# Changes to a minibinder against ribosomal protein uS10

The target was uS10, a protein of the small ribosomal subunit, from an unclassified member of the Halobacteriales. The site lay along one of its β-strands and a neighbouring helix.

Target sequence: MTSVTKLTLSSGDRGTLDAVVSDIVSVVERKGADLRGPHTDPPTEYRVPRSKTLTGGGGRFSPWSYTVYTREMEIVGHEDAARVAATYEFPPKVHVEVELDRIHTAGSRNR

Starting binder, 65 residues: DRDLSIRVRIRFDGDEAVFRLEINEGDEVRRFDISLSPSSDKPRAVVVTEAFDIADRLFDRLASA

Here is the predicted structure of the unmutated complex.
């Protein structure tokens, strides 16, 4: 059986996100787990569409963007460390997705 | 002998934890959504722990069946 736990953390607050990621990395490494990442995904930018034409009301529809930052990490084979990481007390502004894979490769030992 | 994989995805949406189970057995894929509500006496950490336990128990039952 192979156990992989993937954490995907997202926030519009990069500072808070990175602090949380740093804490989790420290906990996982202290337990000696095999940690992949953290990986920095490309930020997702949300922009309010604007016409090229501005009609006299300058600044009324200023370009407005909102950026979501995402970090991914995987904990391989060390369920205890994965449980501790996944039960971290996440601040409200950090979205968390936990994906647990339990993989039984049926089969052939020599086929 | 069969390939078996169980994926559990946990998403927190306000006061609710949504568990999506995906079971792959050979060529068959089955998906289930289970909702658990954190409360004052069942905090988020307990809900996550239960999800790990559910995944492990389900895997053991399906792998041994």

All structures and binding outcomes here were computed, and none was measured. Each variant was made from the working design, the best up to that point, and compared with it. Every change was in the binder.

## Isoleucine in place of Val8

Val8 sat in the binder's first strand, with no contacts to assign because the starting design could not be placed reliably on the target. With isoleucine, predicted binding was greatly improved, and the change was kept. Ile8 made a backbone hydrogen bond with target Leu100 and rested against that residue. Both side chains suit a strand, but the extra carbon may have filled the space beside the leucine and helped the strands pair.

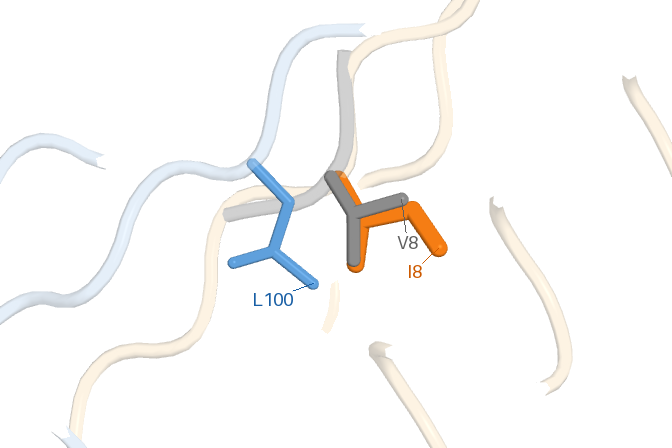
Isoleucine in place of Val8 beside target Leu100, with the old side chain gray, the new one orange and target residues blue. These views use one predicted model apiece and draw its polar contacts as dashes; some don't hold up in repeat predictions, and the text doesn't count them.

## Valine in place of Phe52

Phe52, in the binder's helix, lay against target Glu79, Ala82, Arg83, Ala86 and Leu100. The valine variant was far inferior by the score and had no dependable placement. Valine was probably too small to span the target's helix and strand as the ring had.

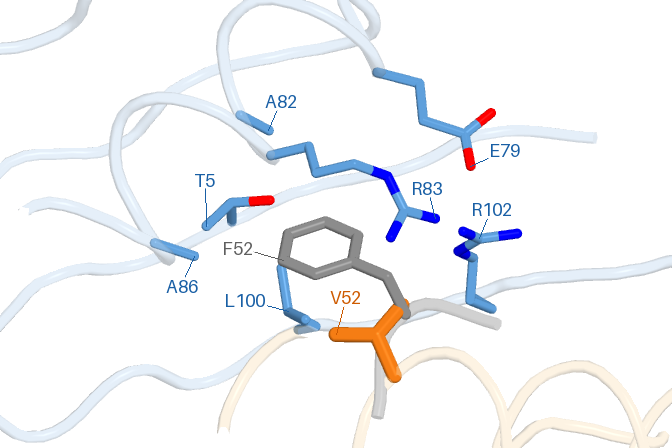
Valine in place of Phe52, with target Thr5, Glu79, Ala82, Arg83, Ala86, Leu100 and Arg102.

## Proline in place of Asp33, glycine in place of Ala51

Asp33, in the binder's third strand, had no lasting target contact, while Ala51 in the helix grazed target Leu100. The pair was predicted to be very harmful, and the model could no longer settle the complex. Proline can disrupt a sheet and glycine can loosen a helix, so either might have been responsible.

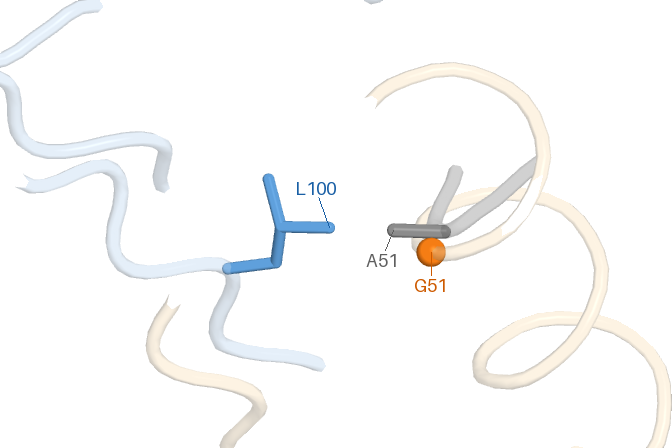
Glycine in place of Ala51, near target Leu100.

## Asparagine in place of Asp56

Asp56, in the binder's helix, formed salt bridges with target Arg83 and Arg102 but also sat near the negative charge of target Glu79. By the model, the asparagine variant was more likely to bind, and it became the working design. Asn56 hydrogen-bonded to Glu79 and Arg102, although binder Ile8 lost its packing against target Leu100. The neutral amide presumably suited this mixed patch by removing repulsion while still offering a donor and an acceptor.

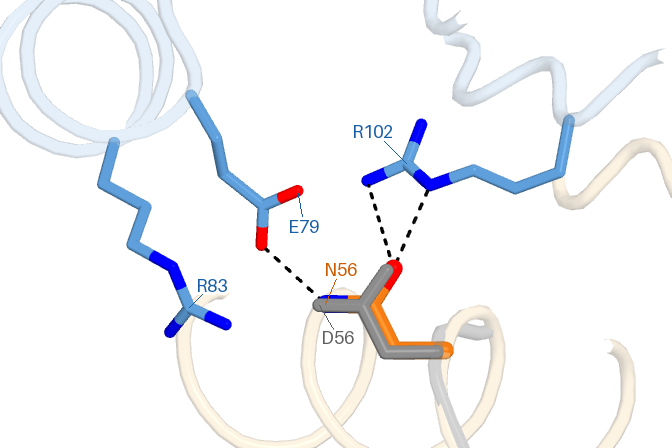
Asparagine in place of Asp56, among target Glu79, Arg83 and Arg102.

## Proline in place of Arg2

Arg2, in the binder's N-terminal loop, only brushed target His104 and Ala106. Predicted binding was sharply reduced with proline. Pro2 held no steady contact, and at the far end of the first strand binder Phe12 lost its backbone hydrogen bond to target Val96. A stiffer loop may have disturbed the strand's alignment.

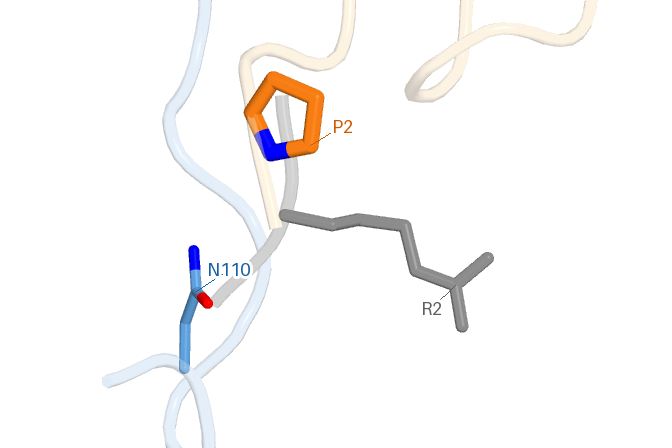
Proline in place of Arg2, with the old binder laid onto the new pose and target Asn110 drawn.

## Glutamine in place of Asp3

Asp3, in the same loop, hydrogen-bonded to the backbone of target Ala106. Glutamine made the design much less likely to bind, by the model. Gln3 lay against target Ile103 and no longer made that bond, suggesting that the shorter aspartate had helped pin down this end of the interface.

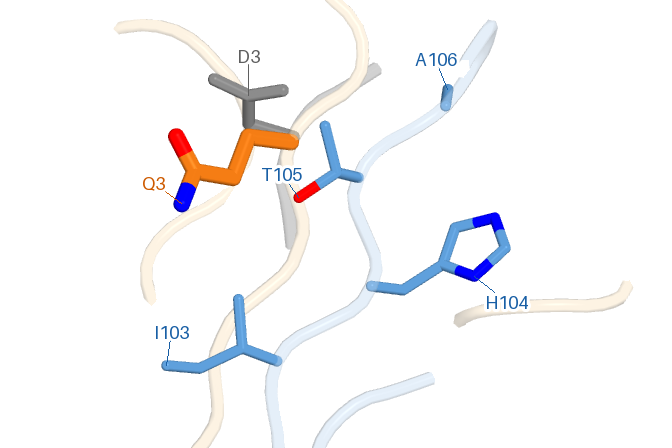
Glutamine in place of Asp3, alongside target Ile103, His104, Thr105 and Ala106.

## Tryptophan in place of Ala51

Ala51 had only a glancing contact with target Leu100. Tryptophan here was predicted to be very harmful. The ring found no steady partner on the target, and although binder Arg11 now touched target Glu97, the backbone bond from binder Phe12 to target Val96 disappeared. The bulk may have shifted the binder's helix against its own sheet.

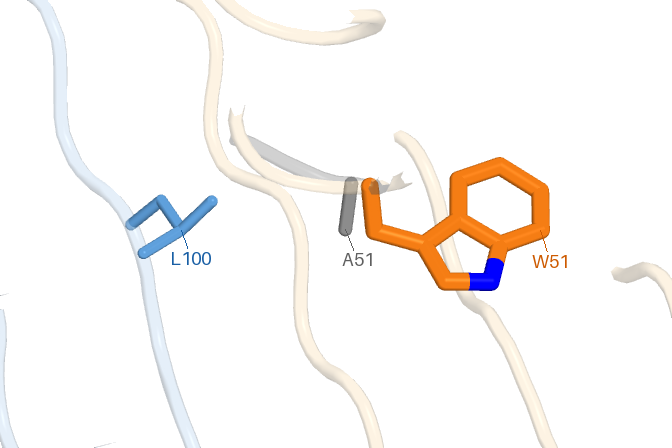
Tryptophan in place of Ala51, near target Leu100.

## Threonine in place of Ser5

Ser5, in the first strand, rested against target Ile103. Threonine left predicted binding essentially unchanged and was not carried forward. Thr5 lightly touched target Arg102 and Ile103. Another small hydroxyl side chain apparently fitted, with little use for its added methyl group.

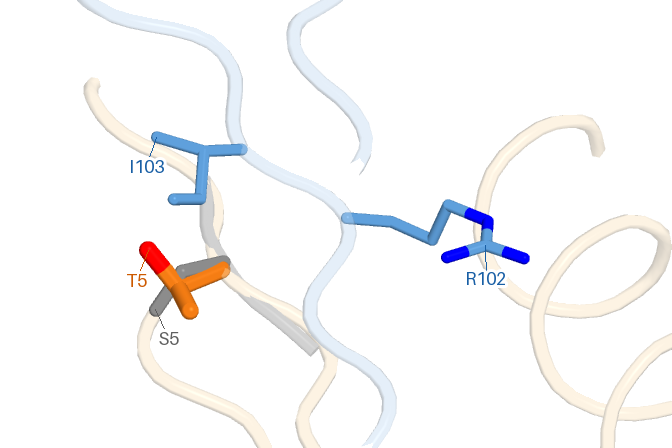
Threonine in place of Ser5, beside target Arg102 and Ile103.

## Proline in place of Ser5

The same serine, lying against target Ile103, was changed to proline. This variant was far inferior by the score, and its position on the target became uncertain. Proline lacks an amide hydrogen and restricts the backbone, which probably distorted the pairing strand.

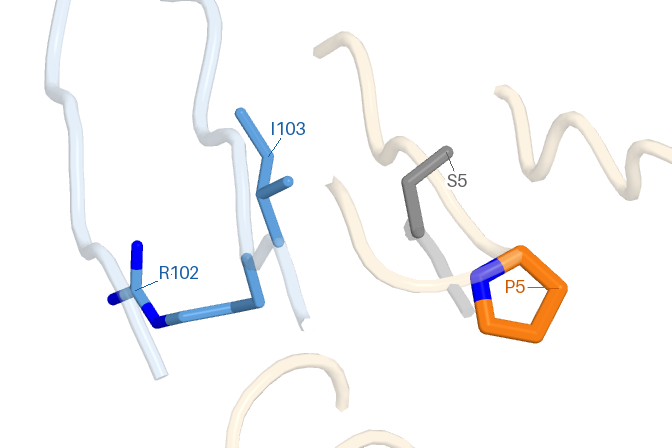
Proline in place of Ser5, with the variant laid onto the earlier design's pose beside target Arg102 and Ile103.

## Valine in place of Phe19, leucine in place of Thr49

Phe19, in the binder's second strand, made no consistent target contact, and Thr49 in the helix just reached target Arg83 and Thr87. Together the changes were predicted to be helpful, and both were kept. Leu49 sat more fully against Arg83 and Thr87, Val19 stayed out of the interface, and binder Phe12 lost its backbone bond to target Val96. Leucine's longer reach and greater helix preference offer an explanation, but neither change was tested alone.

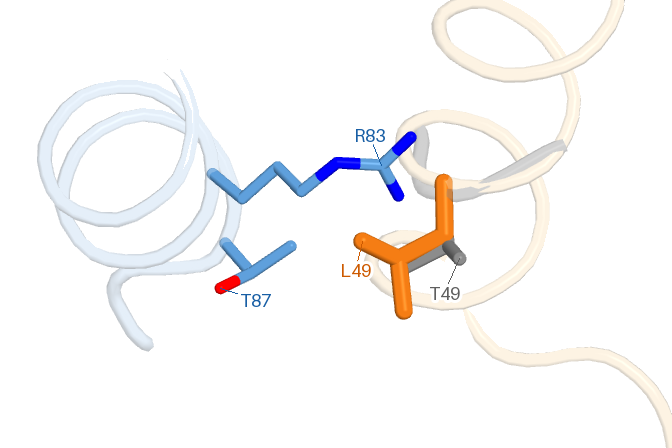
Leucine in place of Thr49, against target Arg83 and Thr87.

## Glutamate in place of Ser5, glutamine in place of Ala55

Ser5 lay against target Ile103, while Ala55 in the helix skimmed target Leu100 and Arg102. Predicted binding was reduced for the pair. Glu5 contacted target Asp101 and Ile103, bringing like charges together at the aspartate. Gln55 hydrogen-bonded to the backbone of Leu100 and pressed against Leu100 and Arg102. Binder Phe12 regained its bond to target Val96, but binder Phe59 lost contact with Ile103. Repulsion, crowding or both could have contributed.

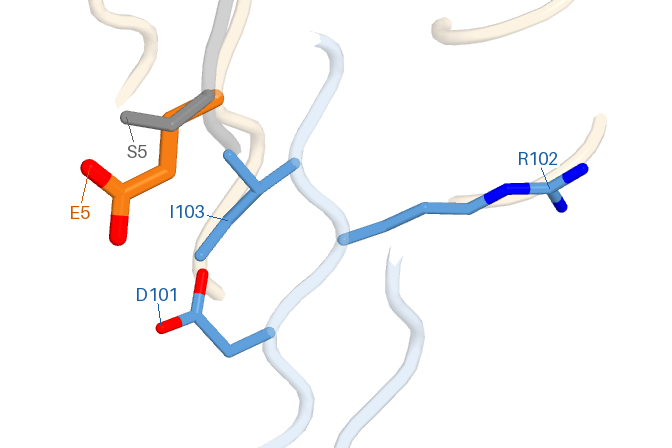
Glutamate in place of Ser5, near target Asp101, Arg102 and Ile103.

## Alanine in place of Ile34

Ile34, in the third strand, had no persistent contact with the target. The alanine variant was superior by the score and became the working design. Ala34 also stayed clear of the target, but binder Phe12 recovered its backbone bond to target Val96, while binder Ile10 lost its packing against target Val98. The effect seems to have been indirect, perhaps a resettling of the binder's sheet.

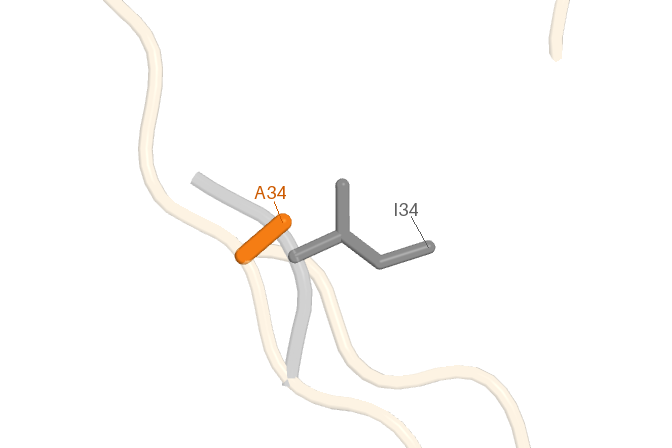
Alanine in place of Ile34, with no target residue close enough to be drawn.

## Glutamate in place of Leu49

Leu49 leaned on target Arg83 and Thr87. Glutamate was predicted to be harmless, though without clear gain, so leucine stayed. Glu49 formed a salt bridge with Arg83 and still contacted Thr87. Charge pairing apparently served about as well here as nonpolar contact.

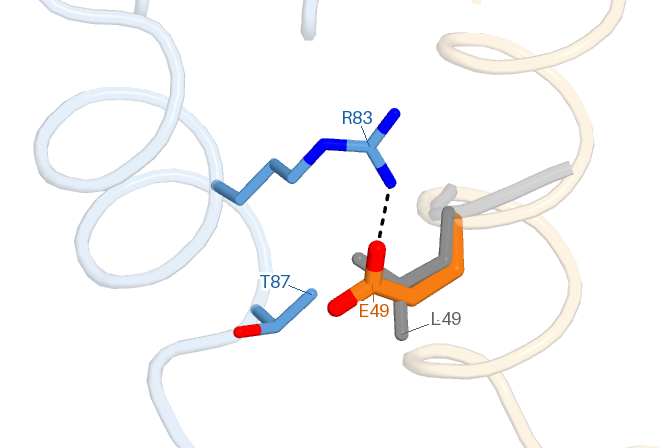
Glutamate in place of Leu49, beside target Arg83 and Thr87.

## Glutamine in place of Ala55

Ala55, now only grazing target Arg102, was changed to glutamine on its own. The model rated this variant less likely to bind. Gln55 again bonded to the backbone of target Leu100 and lay against Leu100 and Arg102, and binder Phe59 again lost target Ile103. The longer side chain may have wedged the helix away, which could also account for the earlier result without any penalty from Glu5.

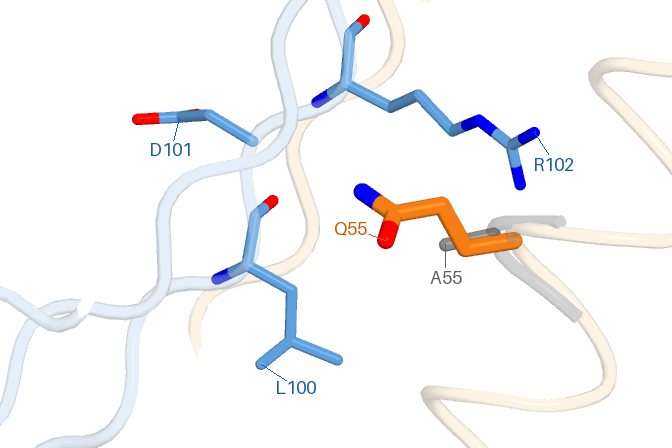
Glutamine in place of Ala55, with target Leu100, Asp101 and Arg102.

## Glutamine in place of Ile6

Ile6, in the first strand, made a backbone hydrogen bond with target Arg102. With glutamine, predicted binding was greatly reduced, and no reliable complex emerged. Glutamine can make the same backbone bond, so the likelier loss was the branched, nonpolar side chain that helped hold the strand in shape.

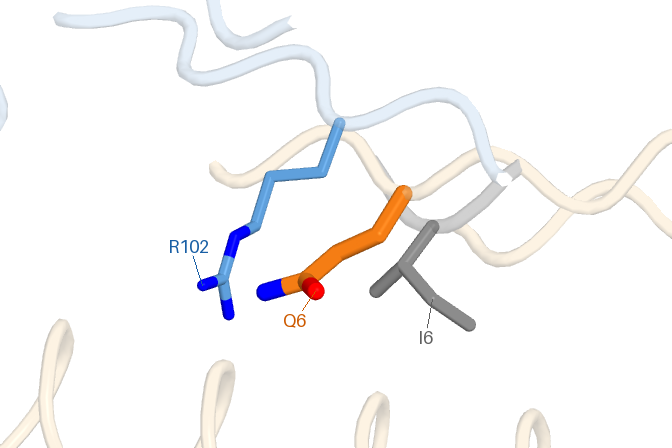
Glutamine in place of Ile6, near target Arg102.

## Phenylalanine in place of Arg7

Arg7, also in the first strand, lay across target Glu99 and Asp101 and formed salt bridges with both. Predicted binding was about the same with phenylalanine, which was not adopted. Phe7 covered the same residues, and new contacts appeared from binder Arg9 to Glu99 and from binder Phe52 to target Thr5. The added packing may have offset the lost salt bridges.

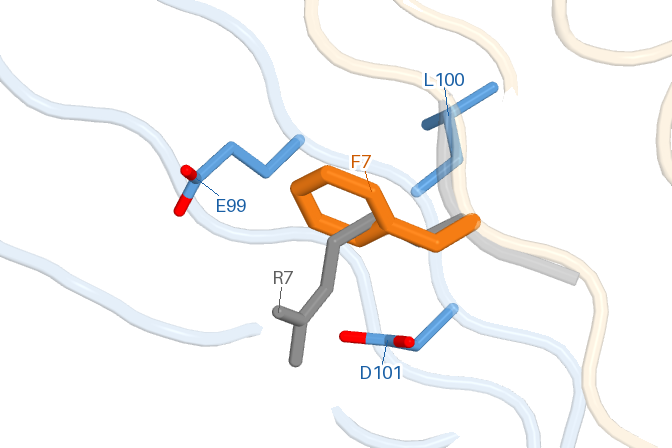
Phenylalanine in place of Arg7, over target Glu99, Leu100 and Asp101.

## Serine in place of Asp1, tyrosine in place of Phe59

Binder Asp1 hydrogen-bonded to target His104 and the backbone of Gly107, and touched Ala106. Phe59, in the binder's helix, nestled against target Met1, Arg102, Ile103 and His104. The pair was predicted to be harmless but no better, and was set aside. Ser1 only brushed His104 and Ala106, while Tyr59 kept the ring's contacts except Ile103. Binder Asp3 gained contact with target Thr105, and binder Ala55 drew closer to Arg102, perhaps compensating for the losses.

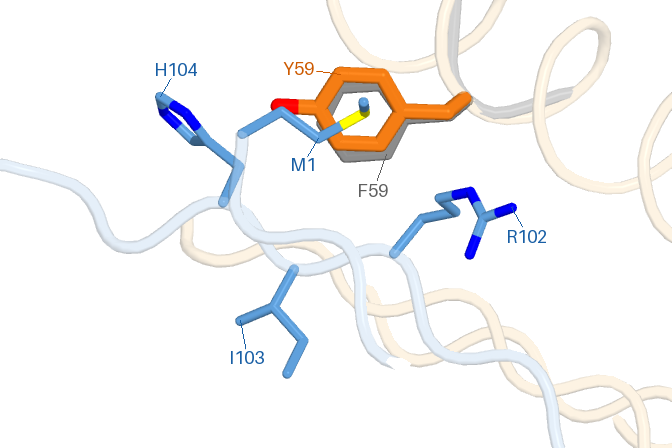
Tyrosine in place of Phe59, among target Met1, Arg102, Ile103 and His104.

## Methionine in place of Val48

Val48, in the binder's helix, sat against target Ala86 and Thr87. Methionine was inferior by the score. Met48 kept Ala86 but exchanged Thr87 for target Val98, suggesting that the long, flexible chain fitted the target's helix less snugly than compact valine.

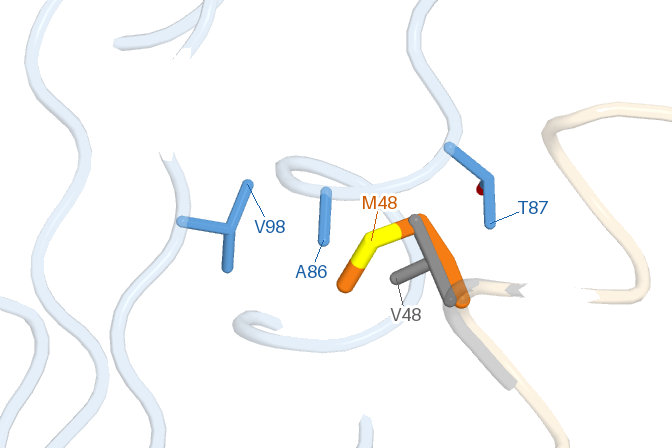
Methionine in place of Val48, with target Ala86, Thr87 and Val98.

## Leucine in place of Phe52, leucine in place of Ala55

Phe52 covered target Glu79, Ala82, Arg83, Ala86 and Leu100, while Ala55 lightly touched target Arg102. The two leucines were predicted to be harmful. Leu52 retained only Arg83 and Leu100, Leu55 contacted target Leu100, Asp101 and Arg102, and binder Asp53 lost its salt bridge to Arg83. Both lost coverage at 52 and added bulk at 55 would fit the earlier variants, though their shares could not be separated.

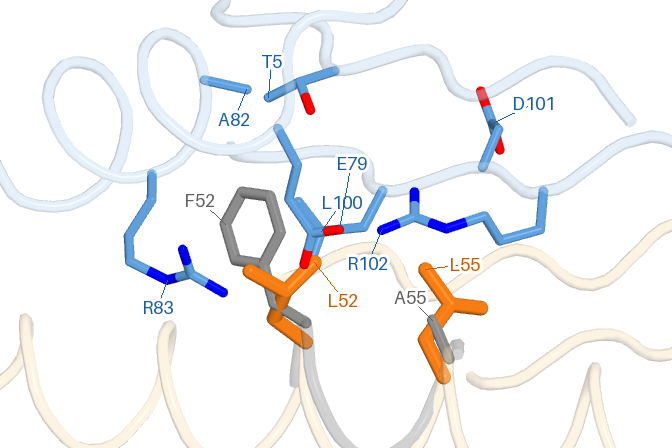
Leucine in place of both Phe52 and Ala55, with target Thr5, Glu79, Ala82, Arg83, Leu100, Asp101 and Arg102.

## The resulting design and what the target wants

The best design carried Ile8, Val19, Ala34, Leu49 and Asn56. Its predicted binding was greatly improved over the start, and its interface was modelled with confidence.

Final binder: DRDLSIRIRIRFDGDEAVVRLEINEGDEVRRFDASLSPSSDKPRAVVVLEAFDIANRLFDRLASA

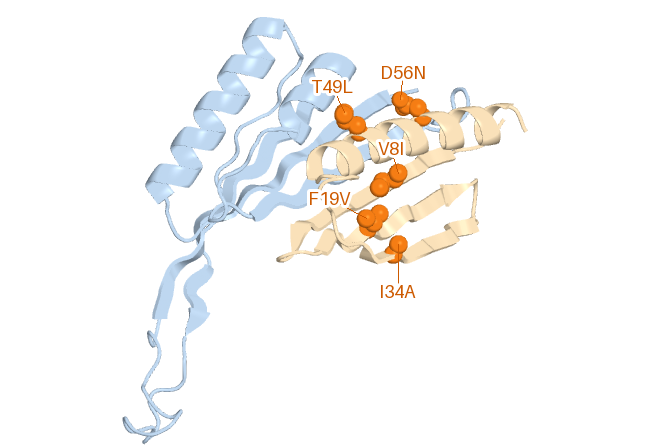
The whole final complex, with the target pale blue, the binder pale orange and side chains that differ from the start as orange spheres.

The predictions favored a binder that extended the target's sheet. Binder Leu4, Ile6, Ile8, Ile10 and Phe12 paired through their backbones with target His104, Arg102, Leu100, Val98 and Val96, respectively, and isoleucine was preferred at both 6 and 8. Binder Arg7 and Arg9 met the target's acidic Glu97, Glu99 and Asp101, although an aromatic ring did as well at 7. Serine or threonine suited binder position 5, and aspartate at 3 held the backbone of target Ala106.

On the binder's helix, the model favored phenylalanine at 52 to bridge the target's helix and Leu100, compact valine at 48, and neutral asparagine at 56 between target Glu79 and Arg102. Leucine or glutamate served at 49, Asp53 paired with target Arg83, and an aromatic ring at 59 covered target Arg102 and His104. Away from the interface, alanine was preferred to isoleucine at binder position 34.

The predictions argued against proline in the binder's N-terminal loop or pairing strand, glutamine at 3 or 6, a smaller residue at 52, and added bulk at 48, 51 or 55, even where it brought new contacts.